# Reading a nanobody interface on an HPr domain-containing protein

An exposed leucine on a helix is the landmark of this site, with several binder side chains gathered around it. The target is an HPr domain-containing protein from Spirochaetota, possibly just one domain of it, and the binder is a 113-residue nanobody.

Target sequence: MKKVNKKVRIGHSHGIHIRIAQEIVKASQQFTSEITLLKPFQPDEPINAGAILDLMTAGIGFNEEVEIICIGEDADKAIKTIEYILISNFDKNG

Starting nanobody: QVQLQESGGGLVQAGGSLRLSCAASGNSDFFRVLGWYRQAPGKEREFVAAIKWSGKGVYADSVKGRFTISRDNAKNTVYLQMNSLKPEDTAVYYCASSSLSYWGQGTQVTVSS

Structure prediction before any mutation:
Amino acid sequence: MKKVNKKVRIGHSHGIHIRIAQEIVKASQQFTSEITLLKPFQPDEPINAGAILDLMTAGIGFNEEVEIICIGEDADKAIKTIEYILISNFDKNG
Amino acid sequence: QVQLQESGGGLVQAGGSLRLSCAASGNSDFFRVLGWYRQAPGKEREFVAAIKWSGKGVYADSVKGRFTISRDNAKNTVYLQMNSLKPEDTAVYYCASSSLSYWGQGTQVTVSS
Repeated sequence: MKKVNKKVRIGHSHGIHIRIAQEIVKASQQFTSEITLLKPFQPDEPINAGAILDLMTAGIGFNEEVEIICIGEDADKAIKTIEYILISNFDKNG
Repeated sequence: QVQLQESGGGLVQAGGSLRLSCAASGNSDFFRVLGWYRQAPGKEREFVAAIKWSGKGVYADSVKGRFTISRDNAKNTVYLQMNSLKPEDTAVYYCASSSLSYWGQGTQVTVSS
């Protein structure tokens, strides 16, 4: 069971709102790995990246540091995909 | 295993109020975050509101200011207080678990002019 983790800063100008949360969930469904996000200073409040309501209620804002944790056979691919979504800014074009 | 059961739907005139309940039972790991979706005829289910175990709620823009989500953790029950109802709020309202893997059977809300 492979485990990888990486800290990133959120690039979306309005944080993780419903449209961004939907993209994260859609991407998560491509992988068999468990994908978790952690906010700084909240280690006992893991956020399930496959759970749309976890993401939407997490209060993740622009430029906030979060840790991505992927556990599974495809964890290396999963973490790259999730990182790309989190550091992007889809809000700039809309 | 999780079971979700909605109640409180009905027929109400525009401007009126209803309070929906969602009773949850089973594995409490799935009760950390619960939410409400709704589906009008011919449309896809759309997000309405969600609430964490800690009591902090989030809302769709279309209902913000009119709907209030709350929870009673001792009863494993989540509530949706719907005020200033509009005909556009007519839908079947569903309670859902955080990953959308468990749903209730739905409760009909009909708002007449």

Everything said here about structure and binding is computed, not measured. Numbering runs sequentially along each chain, without an antibody scheme.

That leucine is target Leu53, part of a nonpolar patch with Ile18, Ile52 and Met56. Target Asp54, Thr57 and Glu45 offer polar partners. At the start, binder Val33, Phe47, Ala50 and Leu100 surround Leu53, while binder Arg32 and Lys52 form salt bridges to Asp54 and Glu45, respectively. Each mutant is built on the best design so far and compared with it.

## 1. K52R and S54T

The predicted affinity of the K52R/S54T mutant, set against the starting design, comes out ahead. In CDR2, binder Lys52 pairs with target Glu45 and rests on Thr57. Arg52 instead forms a salt bridge with target Asp54, hydrogen-bonds to its backbone and to Thr57, and lies against Thr57 and Ala58. Binder Arg32 loses its own bridge to Asp54. Binder Thr54 grazes target Glu45, where serine has no steady partner.

Arginine's broad guanidinium group can donate hydrogen bonds in several directions, which plausibly suits this polar edge, although the pair does not isolate it. Both mutations carry forward.

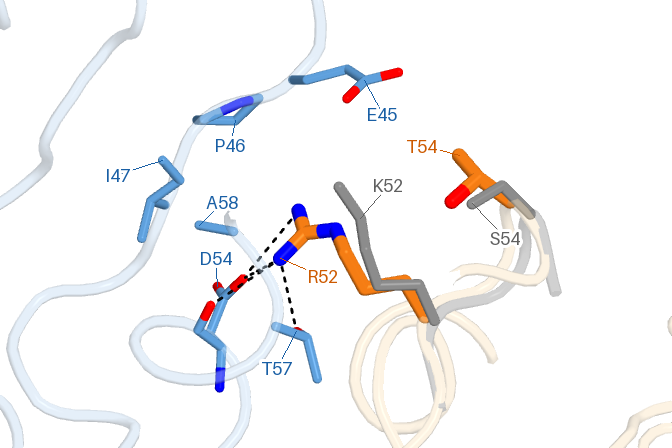
K52R and S54T near target Glu45, Asp54, Thr57 and Ala58, with old side chains in gray, new ones in orange and target residues in blue. Throughout, dashed lines are the polar contacts of just the one model drawn; the description keeps to bonds found in a majority of the models.

## 2. G35Y and A96S

Basically, G35Y with A96S pushes predicted binding sharply downward. Binder Gly35 in CDR1 and Ala96 in CDR3 each just brush target Leu53, and the mutant cannot be placed reliably. A faint contact need not mean spare room: a tyrosine ring may crowd the leucine, though the serine could also contribute. Neither is kept.

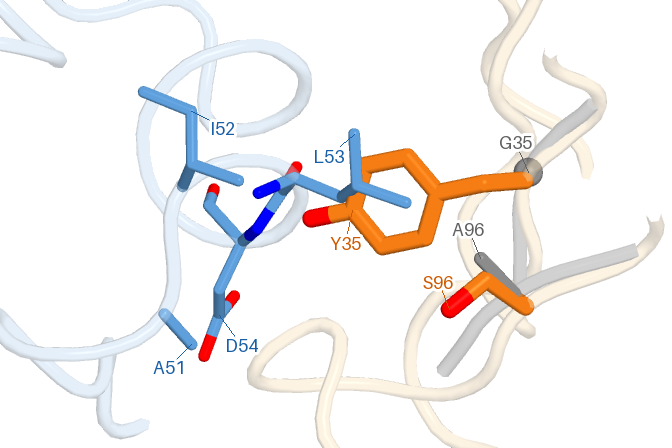
G35Y and A96S laid onto the earlier design's pose, beside target Ala51, Ile52, Leu53 and Asp54.

## 3. R52K and S99A

As for R52K with S99A, this binder is predicted to hold the target more loosely. Binder Lys52 returns to target Glu45, giving up arginine's bonds to Asp54 and Thr57. In CDR3, residue 99 rests on target Ala51 as either serine or alanine. Binder Val33 gains contact with Thr57 and binder Ser98 gains hydrogen bonds to Asp54, but these apparently cannot replace the arginine network. The mutant is dropped.

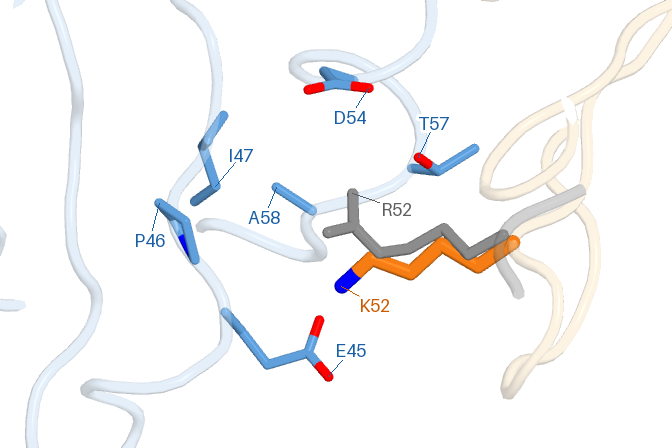
R52K beside target Glu45, Asp54, Thr57 and Ala58.

## 4. A50T and R52S

With A50T and R52S, the binder is expected to bind far less avidly. Binder Ser52 still touches target Thr57 but makes none of arginine's polar bonds. Binder Thr50, also in CDR2, keeps alanine's contact with target Leu53 and adds Thr57, while binder Tyr37 loses Leu53. Missing bonds and a branched side chain beside the leucine may both cost something. Neither carries forward.

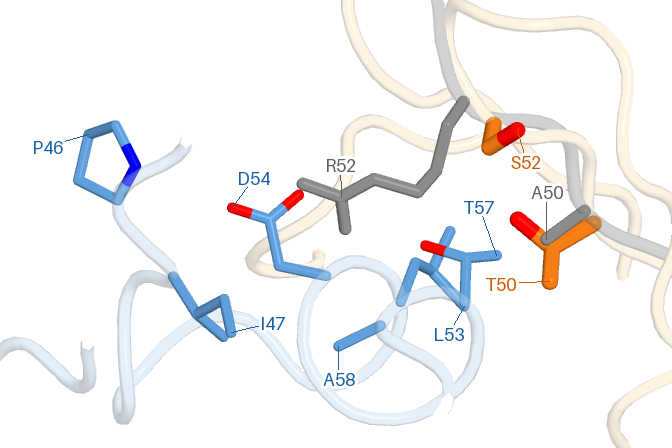
A50T and R52S near target Leu53, Asp54, Thr57 and Ala58.

## 5. K56R

The change is K56R, and the computed verdict is stabilizing for binding. Binder Lys56 in CDR2 only skims target Thr57 and Gly59, whereas Arg56 settles against both. Elsewhere, binder Val33 gains contact with Thr57, and binder Trp53 hydrogen-bonds to target Glu45.

The charge is unchanged, so the benefit probably comes from shape, with the flat guanidinium covering the end of the target helix better than lysine does. This becomes the best design so far.

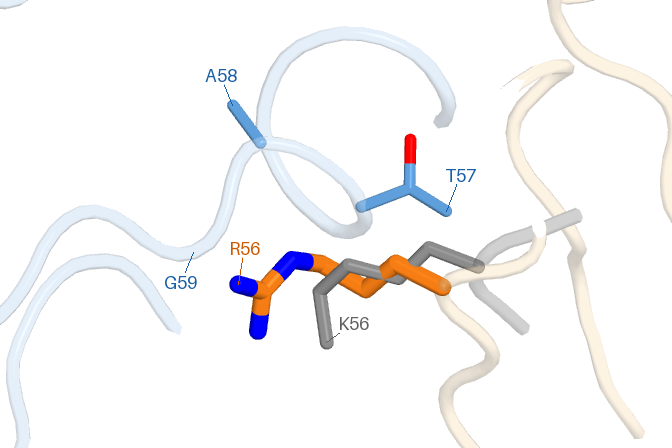
K56R beside target Thr57, Ala58 and Gly59.

## 6. I51A and R56Y

Set against the best design so far, the I51A/R56Y mutant comes out behind in predicted affinity. Binder Tyr56 covers target Thr57 and Gly59 as arginine does, and binder residue 51 stays marginal to Thr57, but binder Arg52 loses target Ala58. The cost may lie in the missing charge or in removing an isoleucine that supports CDR2. Both are discarded.

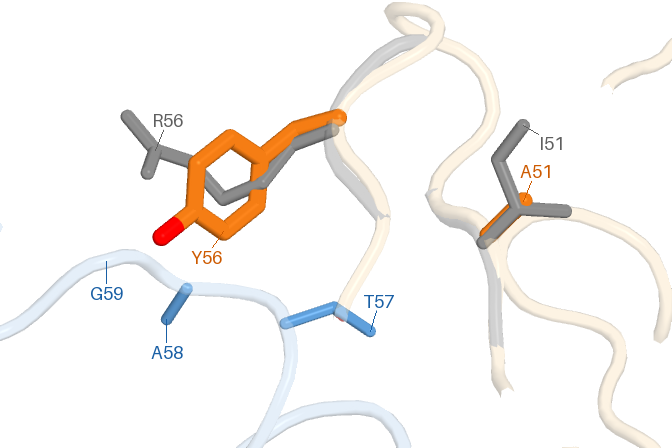
I51A and R56Y near target Thr57, Ala58 and Gly59.

## 7. G35L and V58L

In short, G35L with V58L drives modelled binding steeply downward. Beforehand, binder Gly35 grazes target Leu53 and binder Val58 in CDR2 sits on target Met56 and Thr57. Afterward, no dependable binding arrangement emerges. As with tyrosine at 35, crowding is a reasonable guess, even for a nonpolar side chain, but neither mutant tests that position alone. The pair is dropped.

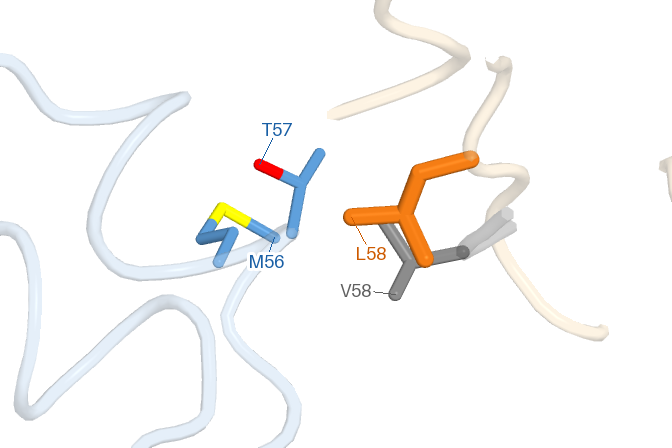
V58L beside target Met56 and Thr57.

## 8. S97F and S98N

Regarding S97F with S98N, the prediction is much looser binding. In CDR3, binder Ser98 makes backbone-to-backbone hydrogen bonds with target Ile52 and Leu53, and Asn98 keeps only the Leu53 link. Binder Phe97 hardly reaches Leu53, much like serine, and binder Arg52 loses target Ala58. A side chain can alter backbone bonding by shifting its loop, which may be happening here. Neither is retained.

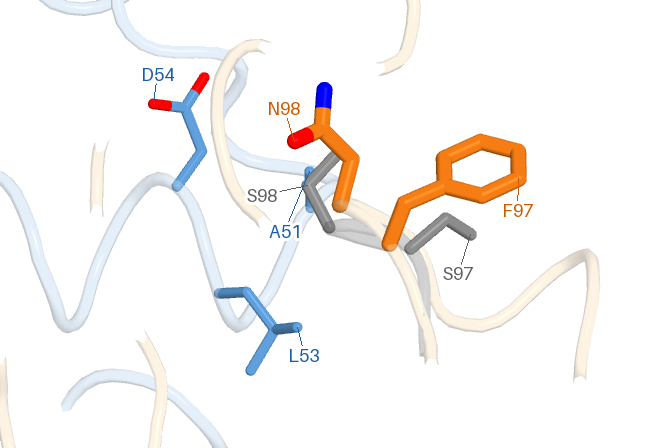
S97F and S98N near target Ala51, Leu53 and Asp54.

## 9. F31R

With F31R, the binder is expected to bind about as before. This CDR1 position has no lasting contact with the target as either phenylalanine or arginine, which probably explains why so different a side chain matters so little. Phe31 stays.

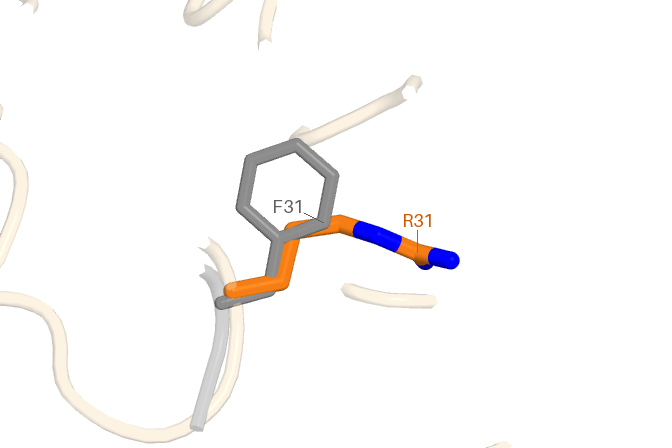
F31R, with no target residue close enough to be drawn.

## 10. S97T

For S97T, the computed verdict is roughly neutral for binding. Binder residue 97 remains at the fringe of target Leu53, and threonine's extra methyl group seems to find nothing useful to cover. Ser97 stays.

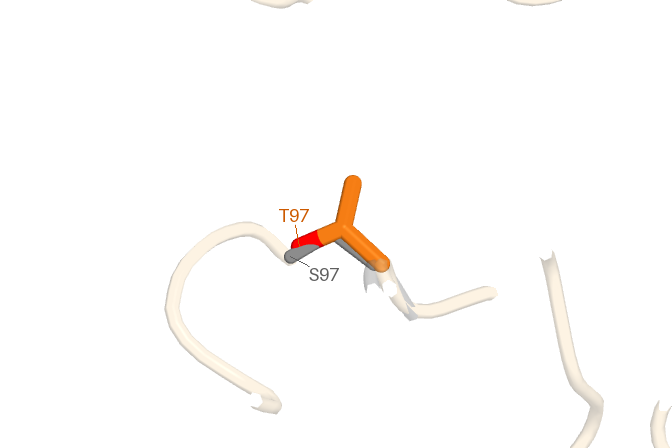
S97T, with no target residue near enough to appear.

## 11. L34F and S98T

The predicted affinity of the L34F/S98T mutant falls behind that of the best design so far. Binder Thr98 leans on target Asp54 but loses serine's backbone bonds to Ile52 and Leu53. Binder residue 34 in CDR1 only brushes Leu53 either way. Binder Val33 also loses Asp54, and binder Ala50 loses Leu53, suggesting that added bulk at one or both positions changes how the helix sits. The mutant is set aside.

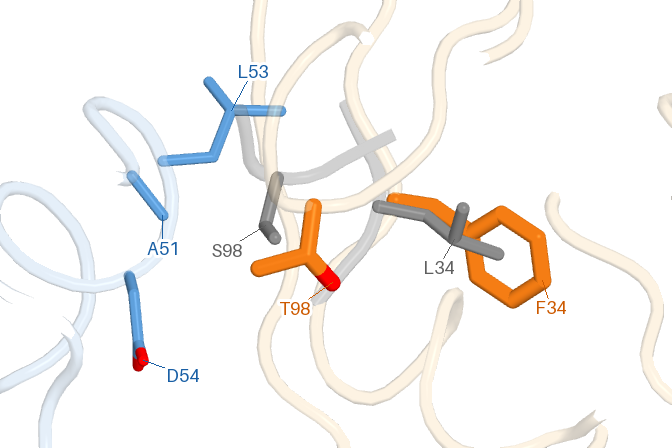
L34F and S98T near target Ala51, Leu53 and Asp54.

## 12. A50L and S97Y

Basically, A50L with S97Y sends predicted binding far downward. Binder Ala50 lies directly against target Leu53, while binder Ser97 scarcely reaches it. The mutant has no trustworthy pose from which to read new contacts. Together with the A50T mutant, this hints that position 50 has little room, though both carry a second mutation. Neither change is kept.

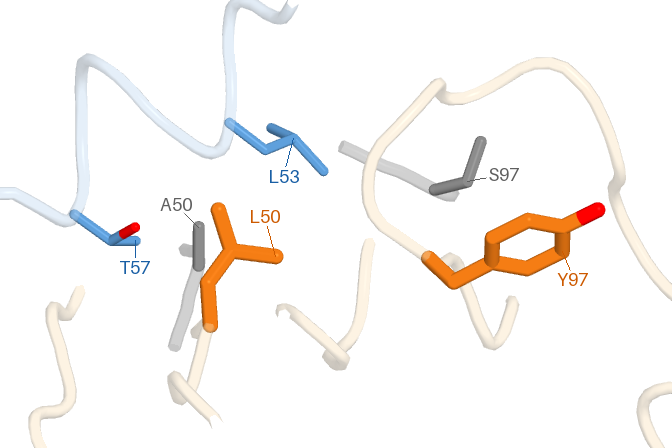
A50L and S97Y with target Leu53 and Thr57.

## 13. S97E

As for S97E, this binder is predicted to hold the target about as well as the best design so far. Binder Glu97, like serine, makes only glancing contact with target Leu53. The position apparently tolerates extra length and a negative charge without profiting from them, and the mutation is not adopted.

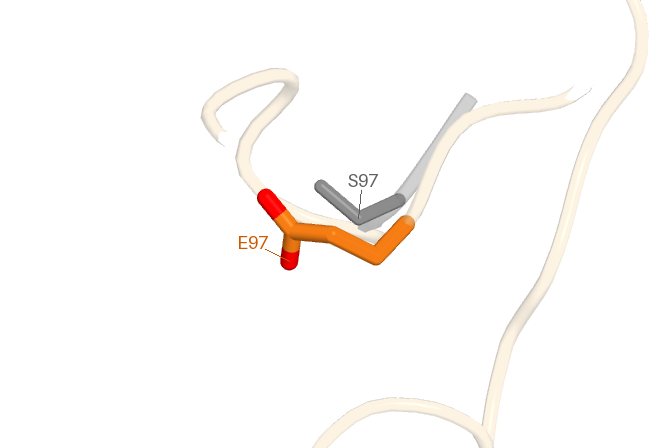
S97E, with no target residue within drawing range.

## 14. I51S and S97M

With I51S and S97M, the modelled binder binds much less avidly. Binder residues 51 and 97 still only skim target Thr57 and Leu53, respectively, and binder Val33 loses Thr57. These contacts do not explain so large a drop. Both mutants that shrink Ile51 fare worse, which would fit a role in supporting CDR2, but Met97 cannot be cleared. Both are dropped.

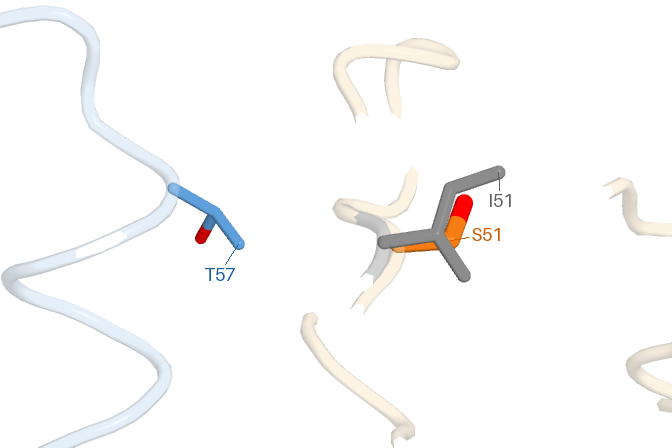
I51S beside target Thr57.

## 15. R52S

Taken alone, R52S is computed to be destabilizing for binding. In the best design so far, binder Arg52 bridges to target Glu45 and Asp54, hydrogen-bonds to the Asp54 backbone and Thr57, and covers Thr57 and Ala58. Ser52 merely grazes Thr57. Binder Trp53 also loses its bond to Glu45, and new bonds from binder Ser98 to Asp54 do not make up the difference.

This isolates the value of Arg52, probably its combination of reach and hydrogen-bond donors, which neither serine nor lysine matches. Arginine stays.

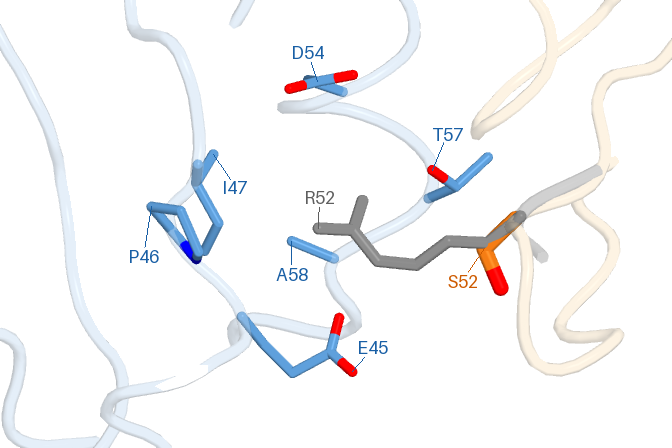
R52S beside target Glu45, Asp54, Thr57 and Ala58.

## 16. L34D and S98I

The L34D/S98I mutant comes out far behind the best design so far in predicted affinity. Binder Leu34 has little contact with target Leu53, while binder Ser98 bonds to the backbone of Ile52 and Leu53. The mutant cannot be positioned with confidence. Aspartate may put a charge into the nanobody's core, and branched isoleucine may distort CDR3. Neither is carried forward.

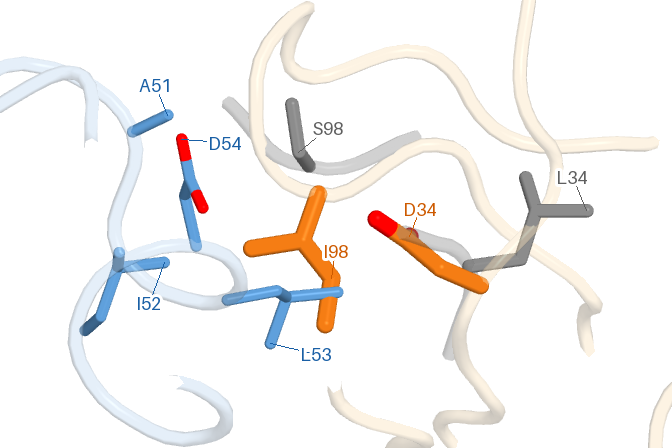
L34D and S98I laid onto the earlier design's pose, beside target Ala51, Ile52, Leu53 and Asp54.

## 17. S97F and S98D

Put simply, S97F with S98D pushes computed binding a long way down. Binder Asp98 keeps the backbone bond to target Leu53 but loses the one to Ile52, and binder Phe97 remains peripheral to Leu53. Repulsion from target Asp54 is a tempting explanation, but neutral Asn98 behaves similarly. A poor fit at 98, or the Phe97 common to both mutants, is more likely. The pair is discarded.

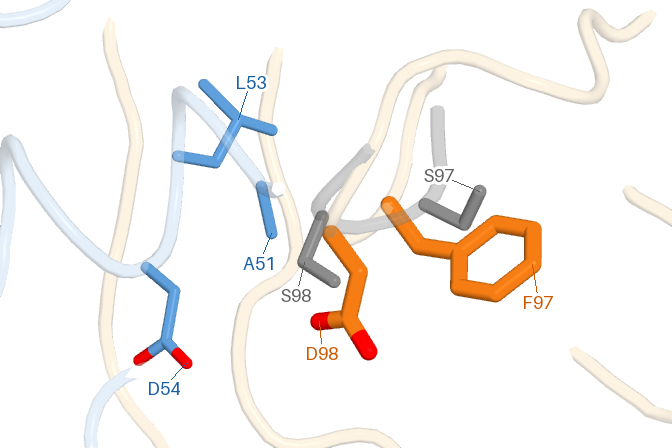
S97F and S98D near target Ala51, Leu53 and Asp54.

## 18. V33S and S99D

Regarding V33S with S99D, the prediction is tighter binding. Binder Val33 in CDR1 rests against target Leu53, Asp54 and Thr57. Ser33 stays against Leu53 and Asp54, adds a backbone hydrogen bond to Asp54, and bonds through its side chain to Asp54 and Thr57. Binder Asp99 sits on target Ala51 just as serine does, while binder Arg52 loses its salt bridge to Asp54.

A small hydroxyl plausibly suits this boundary between nonpolar and polar surface, satisfying groups that valine can only cover. Asp99 may contribute too, and both mutations are kept.

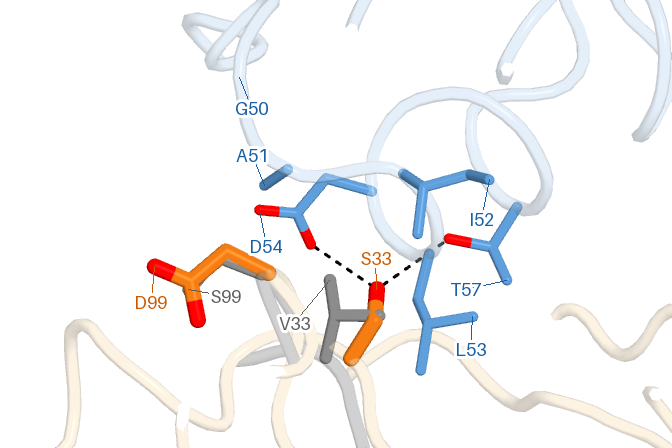
V33S and S99D near target Ala51, Leu53, Asp54 and Thr57.

## What this target wants from a binder

The best design overall carries V33S, K52R, S54T, K56R and S99D. Its predicted binding is far better than that of the start, and its interface is modelled with confidence.

Final nanobody: QVQLQESGGGLVQAGGSLRLSCAASGNSDFFRSLGWYRQAPGKEREFVAAIRWTGRGVYADSVKGRFTISRDNAKNTVYLQMNSLKPEDTAVYYCASSDLSYWGQGTQVTVSS

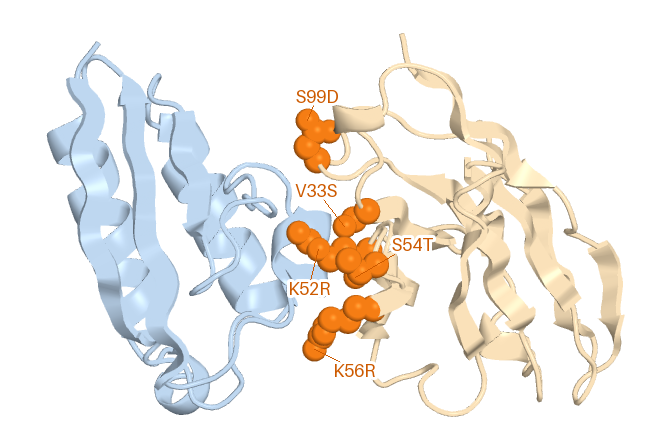
The whole final complex, with the target in pale blue, the binder in pale orange and side chains that differ from the start as orange spheres.

The predictions favor a close nonpolar fit around target Leu53. Binder Ala50 meets that leucine, Leu100 covers it and target Ile52, Phe47 covers target Ile18 and Met56, and Val58 lies on target Met56 and Thr57. Binder Ser98 holds CDR3 to the backbone of Ile52 and Leu53.

Along the polar edge, they favor arginine at binder positions 52 and 56, each supported by a single mutation. Arg52 hydrogen-bonds to target Thr57 and the Asp54 backbone, and Arg56 covers target Gly59. A small hydrogen-bonding residue at binder 33 is favored together with aspartate at 99, while the lone changes at 31 and 97 offer no clear gain.

The predictions argue against shortening binder Arg52. Less certainly, because the evidence comes from paired mutations, they also disfavor adding bulk at binder 35 or 50, shrinking Ile51, and replacing Leu34 or Ser98.